# Side-chain recognition between a minibinder and a CHY-type domain protein

The target, a CHY-type domain-containing protein from the Candida/Lodderomyces clade: MTNQIIAQEQRVGDNKLIIKGQLIDTHTRCSHYHTELDIIALKFKCCRDSIYYPCFQCHEELAGHKIEKLPVESEIKAIVCGKCWYEMTAKEYMESQLQCPSCHGHFNPKCSLHYNLYFEM

The starting binder, 75 residues long: LSKKVLRYFRLGKKEYFKLFKNKGYPPEEAFYEALEIMLELSNLTRWQFYQFNKLMYKIMKIEEKKYKKRKGLNQ

The predicted pose of the binder on its target:
Amino acid sequence: MTNQIIAQEQRVGDNKLIIKGQLIDTHTRCSHYHTELDIIALKFKCCRDSIYYPCFQCHEELAGHKIEKLPVESEIKAIVCGKCWYEMTAKEYMESQLQCPSCHGHFNPKCSLHYNLYFEM
Amino acid sequence: LSKKVLRYFRLGKKEYFKLFKNKGYPPEEAFYEALEIMLELSNLTRWQFYQFNKLMYKIMKIEEKKYKKRKGLNQ
């Protein structure tokens, strides 16, 4: 599998999102995490508000700057669903019961093992 | 903080130190392995698991600091 897609532009209403990563599909799956349930991307405090990465490793490979993470209690949207592009705060994501609140797509429960990589703890 | 989260924290901490102290895992590796074991065993909500993870992370950071200090003195 090749890393042929580095950035994907996605329109959501009048806004657009940029998904940066070693993408293998158009639903935020990357070369590092690509099960059927790997359908989220993450926003980091250090990056522009419209930019999401499929995982921590994609950020470290592509961003070119030191990571700064959003706190879990932030009102800033930190997670986007890779199926329907619904944006949510970290708290909304954690309260979502492993399903997107908008499209009901199923999230990977193993992402919870990596909260310290995604959010300020 | 719910009693369920605290019960799983006690169990997770026990598992962490078993891996770290008895099986010789480095602190960060013991942390992730313990979390994976506890994710499989627990029926915590995602929010409760975040609370559990945060408590476990604090323990790991304390032990990681001690571990790096010892390695630094031995180098």

The site comprised target residues Lys91, Tyr93, Met94, Ser96, Pro109, Lys110 and Ser112 through Leu117 in helices, with Val72, Gln97, Leu98 and Met121 in loops. The binder met it with its second and third helices. All structures were predicted, and all binding outcomes were computed from them rather than measured. Each round was compared with the best design so far, called the parent sequence.

Round 1. For Leu39Ile, in the binder's second helix, the predicted binding verdict was unfavorable. Leucine had rested against target Lys110 and Leu113, whereas the variant could not be placed reliably. Isoleucine is equally hydrophobic but branches closer to the backbone, so shape may have mattered here.

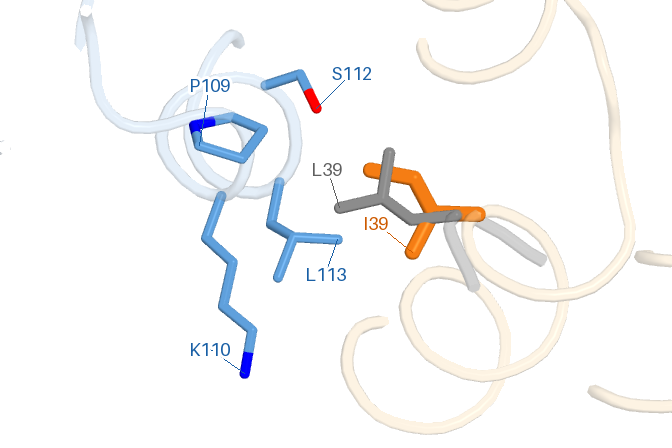
Leu39Ile near target Lys110 and Leu113, with the old side chain in gray, the new one in orange and target residues in blue. In every panel, a dashed line is a polar contact in that particular model; the text goes by what most predictions agree on, which may be fewer bonds.

Round 2. Introducing Glu36Leu into the second helix greatly decreased predicted affinity. Glutamate had formed a salt bridge with target Lys110 while lying against Leu113. Leucine cannot pair with a charge, a plausible cause of the loss, although no dependable complex emerged to confirm it.

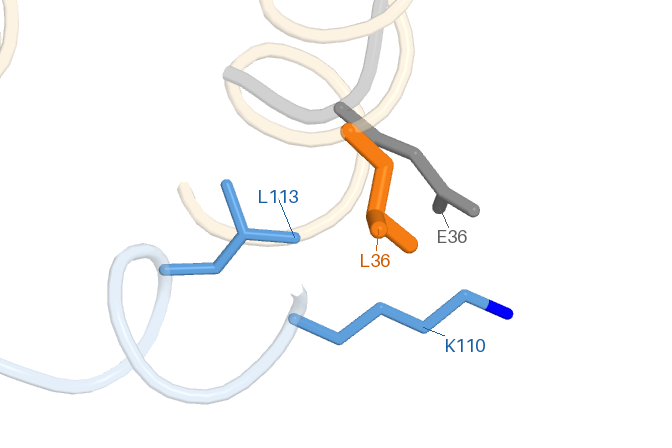
Glu36Leu with target Lys110 and Leu113.

Round 3. Arg46Trp, in the third helix, was flagged as a possible affinity loss in the model. Arginine had lain against target Met94 and Leu98. The variant's placement was uncertain, but a rigid indole may have been too bulky for a space that accepted a flexible chain.

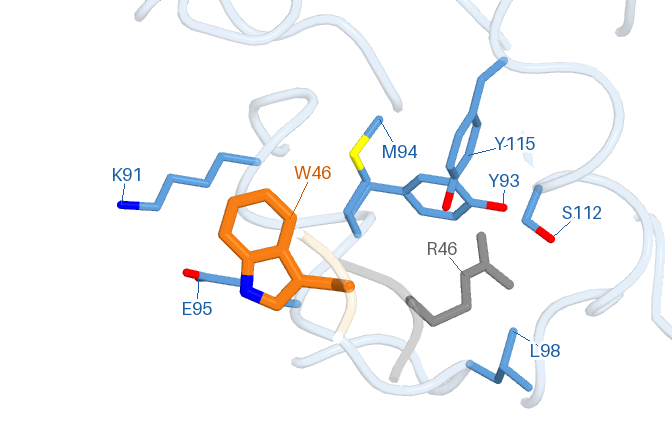
Arg46Trp among target residues including Tyr93, Met94 and Leu98.

Round 4. The predicted affinity conferred by Lys54Ser roughly equaled that of the parent sequence. Lysine, in the third helix, had packed against target Met121, which the shorter serine only grazed. Binder Tyr50 gained a hydrogen bond to the target's Glu120 backbone, while binder Trp47 and Asn53 lost contact with target Lys91 and Tyr115, respectively. These changes may have offset one another, and lysine was retained.

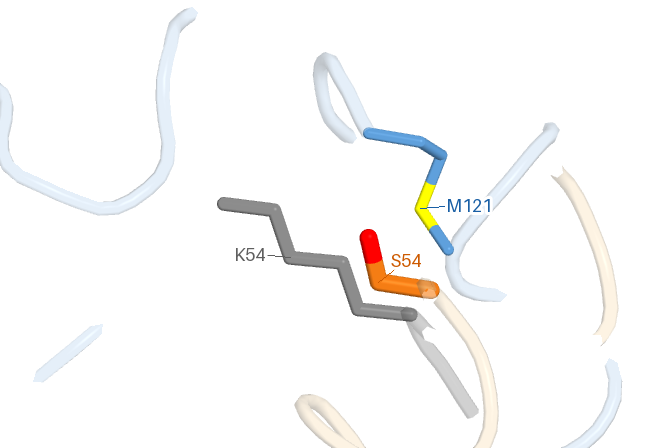
Lys54Ser beside target Met121.

Round 5. When Asn53Phe was applied, binding was predicted to strengthen. Asparagine, in the third helix, had hydrogen-bonded to the backbone of target Ser112 and touched Tyr115. Phenylalanine gave up that bond but spread across Leu113, Tyr115, Asn116 and Met121, while binder Leu35 eased away from Leu113. Covering this largely nonpolar patch probably outweighed the losses, and the edit entered the parent sequence.

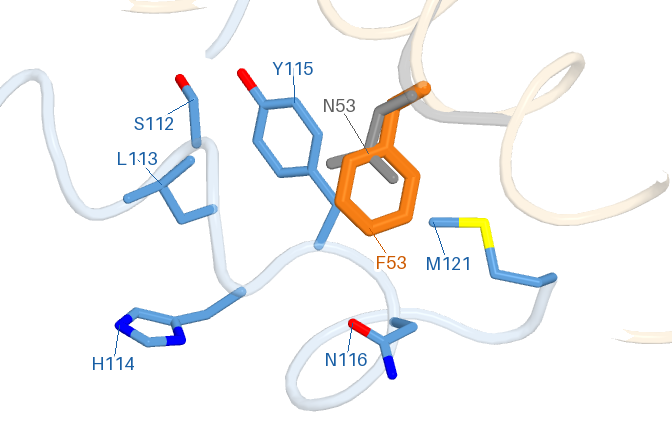
Asn53Phe with target Ser112, Leu113, Tyr115, Asn116 and Met121.

Round 6. With Lys18Arg, predicted binding stayed about where it was. This first-helix position made no lasting contact with the target in either form, and the positive charge was preserved. The edit was not adopted.

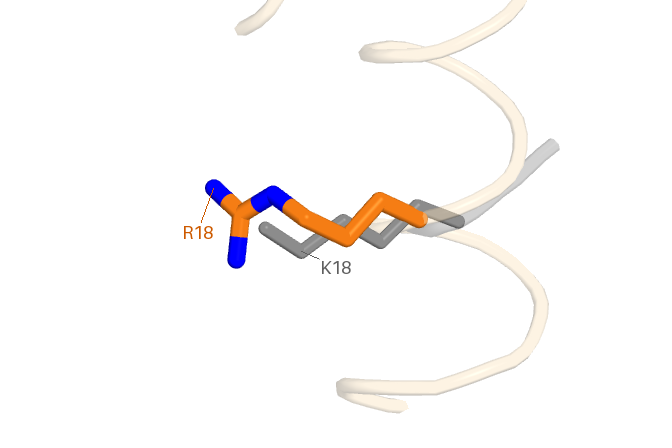
Lys18Arg, with no target residue near enough to be drawn.

Round 7. For Arg46Gln, the computed binding verdict was favorable. Glutamine preserved arginine's packing against target Met94 and Leu98, and added hydrogen bonds to Ser96 and to the backbones of Tyr93, Gln97 and Leu98. Its amide can both donate and accept hydrogen bonds, which apparently suited this junction of helix and loop. The edit was carried forward.

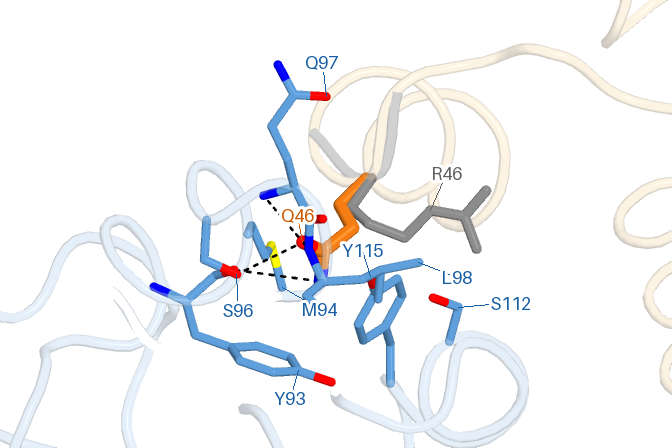
Arg46Gln with target Tyr93, Met94, Ser96, Gln97 and Leu98.

Round 8. Introducing Tyr67Trp left predicted affinity essentially unchanged. Late in the third helix, neither aromatic side chain engaged the target consistently, so the larger ring presumably had nothing further to cover. Tyrosine stayed.

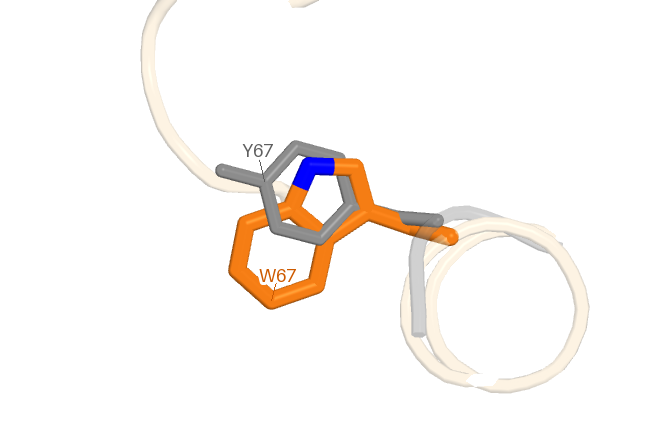
Tyr67Trp, with no target residue close enough to appear.

Round 9. Phe49Tyr, in the third helix, raised a flag for a predicted affinity loss. Both rings lay against target Ser112, so the contacts did not explain the difference. The added hydroxyl found no hydrogen-bond partner on the target and may have been costly to bury.

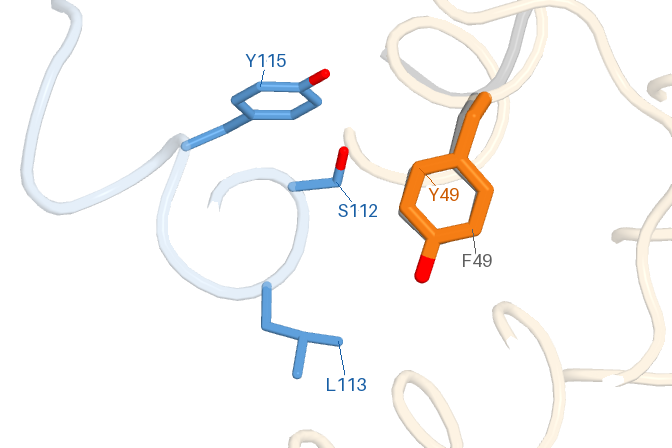
Phe49Tyr near target Ser112, Leu113 and Tyr115.

Round 10. The affinity expected from Leu35Asn together with Trp47Met trailed far behind that of the parent sequence. Leu35 had only brushed target Leu113. Trp47, in the third helix, had packed against Val72, Lys91 and Met94, with a backbone-to-backbone hydrogen bond to Met94. The variant had no trustworthy placement. Loss of the broad indole was the likelier cause, although the edits were not tested separately.

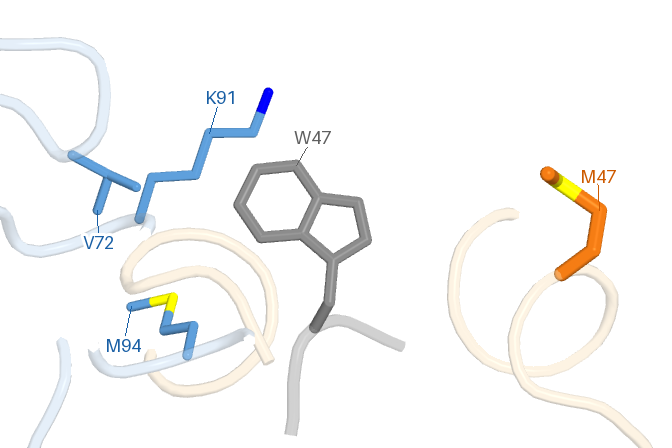
Trp47Met, overlaid on the earlier design's pose, with target Val72, Lys91 and Met94.

Round 11. When Tyr50Asn and Lys54Tyr were applied in the third helix, binding was predicted to weaken sharply. Tyr50 had spanned target Val72, Met94, Tyr115 and Met121. Asparagine hydrogen-bonded to Tyr115 and the Met94 backbone but packed only against Tyr115, while Tyr54 took over lysine's contact with Met121. Binder Trp47 also lost Val72 and Lys91, and the bond from binder Gln46 to target Ser96 shifted to that residue's backbone. The new polar bonds seemed a poor exchange for aromatic packing, though neither edit was isolated.

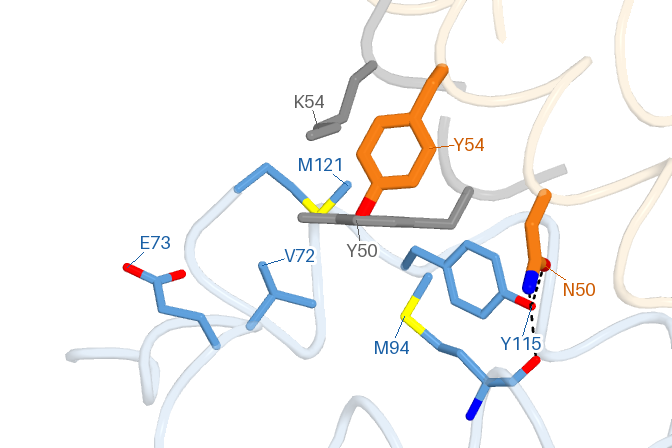
Tyr50Asn and Lys54Tyr with target Val72, Met94, Tyr115 and Met121.

Round 12. With Phe49Leu, predicted binding went down steeply. Phenylalanine had rested on target Ser112, and the leucine variant yielded no reliable complex. Taken with the tyrosine result, this suggested a need for a flat, wholly nonpolar ring that hydrophobicity alone could not meet.

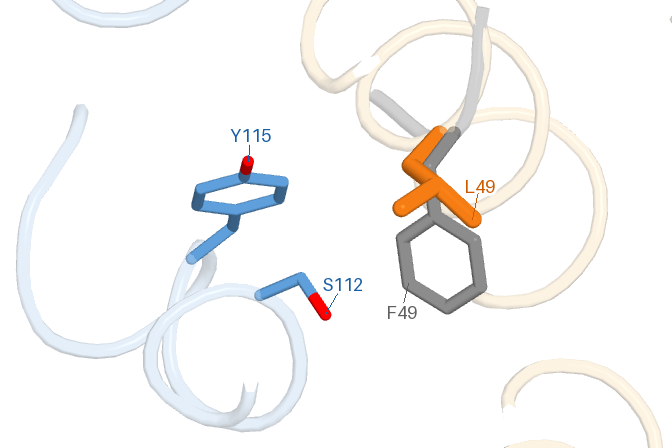
Phe49Leu near target Ser112 and Tyr115.

Round 13. For Phe53Asn, which reversed round 5, the predicted verdict was about neutral. Asparagine recovered its bond to the backbone of target Ser112 and touched Met121, but gave up the ring's packing on Leu113, Tyr115 and Asn116. Binder Leu35 and Phe49 regained contact with Leu113, perhaps compensating. With Gln46 now present, phenylalanine's advantage was no longer evident, although it remained in the parent sequence.

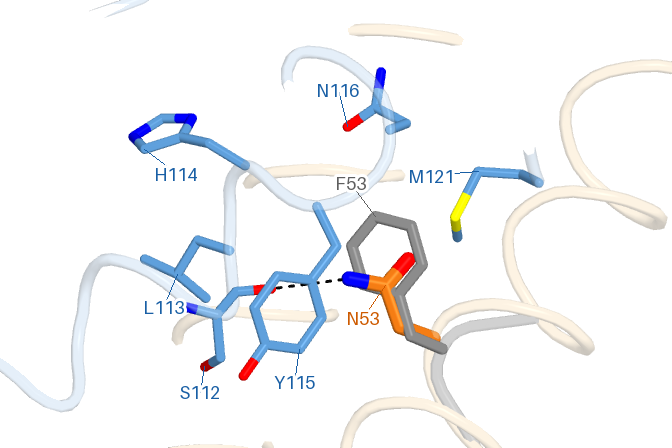
Phe53Asn with target Ser112, Leu113, Tyr115, Asn116 and Met121.

Round 14. Introducing Leu39Tyr and Gln46Asn greatly lowered predicted affinity. Tyr39 kept leucine's contact with target Leu113 but exchanged Lys110 for Pro109, also hydrogen-bonding to the proline's backbone. Binder Phe49 gained contact with Leu113. Asn46 bonded to target Tyr115 and the Met94 backbone and still packed against Met94, but lost glutamine's links to Tyr93, Ser96, Gln97 and Leu98. The shorter amide may have been unable to reach the loop, but either edit could have caused the decline.

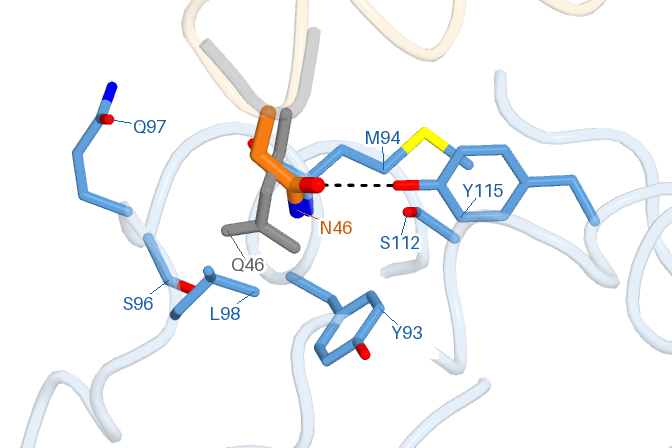
Gln46Asn with target Tyr93, Met94, Ser96, Gln97, Leu98 and Tyr115.

Round 15. Leu35Lys with Glu36Gln was flagged as a predicted affinity loss. Lys35 hydrogen-bonded to the backbone of target Leu113, a residue leucine had scarcely reached. Gln36 nearly lost glutamate's packing against Leu113, and the bond between binder Tyr32 and target Asn116 disappeared. The parent sequence no longer showed the salt bridge to target Lys110, but making the second helix more positive near that lysine may still have been unfavorable. The edits' separate effects were unresolved.

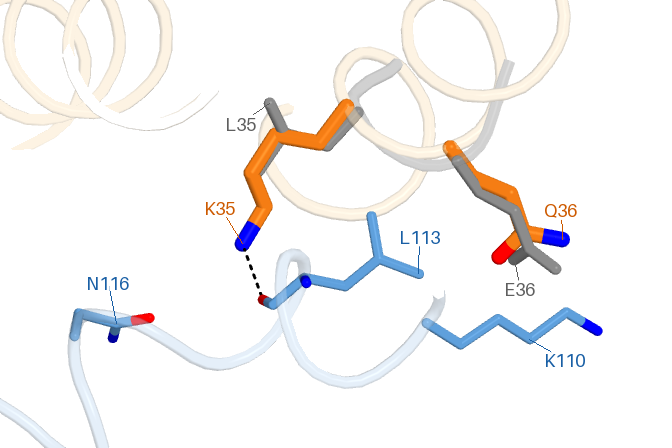
Leu35Lys and Glu36Gln with target Lys110, Leu113 and Asn116.

Round 16. The predicted affinity conferred by Leu35Asn with Ile59Val exceeded that of the parent sequence. Asparagine, like leucine, merely skimmed target Leu113, and neither residue at third-helix position 59 held a steady target contact. The contacts therefore did not explain the gain, and neither edit could be credited alone. Both were kept. The tolerance of Asn35 here also pointed further toward Trp47Met as the liability in round 10.

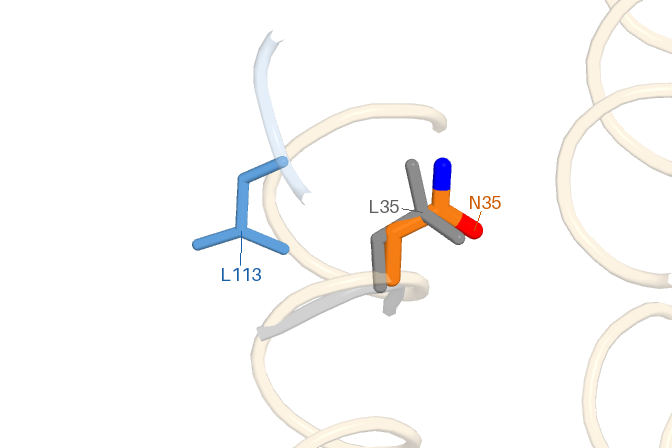
Leu35Asn beside target Leu113.

The best design overall carried Leu35Asn, Arg46Gln, Asn53Phe and Ile59Val. It was predicted to bind far better than the starting binder, and its interface was modelled with confidence.

Its sequence: LSKKVLRYFRLGKKEYFKLFKNKGYPPEEAFYEANEIMLELSNLTQWQFYQFFKLMYKVMKIEEKKYKKRKGLNQ

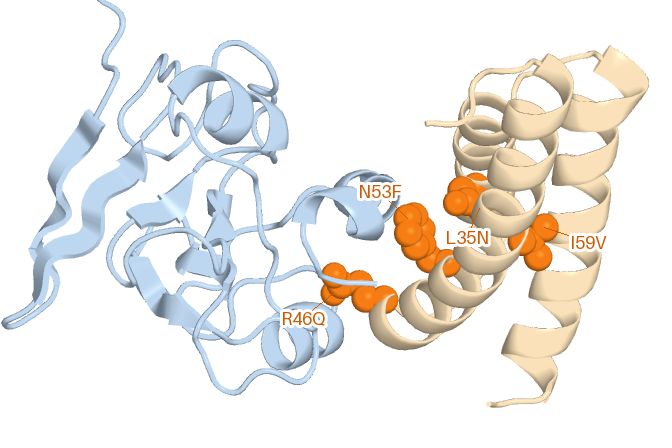
The final complex, with the target in pale blue, the binder in pale orange and side chains that differ from the start as orange spheres.

The predictions favored an aromatic face on the binder's third helix. Trp47 and Tyr50 covered the surface around target Val72 and Met94, although their importance was inferred only from paired edits. Position 49 called for phenylalanine against target Ser112. Phe53 covered target Leu113, Tyr115, Asn116 and Met121, though asparagine served about as well in a later background. At position 46, glutamine was favored, apparently for an amide long enough to hydrogen-bond with target Ser96 and the Gln97 and Leu98 backbone.

On the second helix, the predictions favored retaining leucine at 39 and glutamate at 36, both against target Leu113. Binder Tyr32 and Tyr57 also engaged target Asn116 but were never varied. Positions 18, 54 and 67 tolerated the single edits tried there. The changes to avoid were tryptophan at 46, tyrosine or leucine at 49, isoleucine at 39 and leucine at 36, and probably also removing the rings at 47 and 50 or adding positive charge around 35 and 36.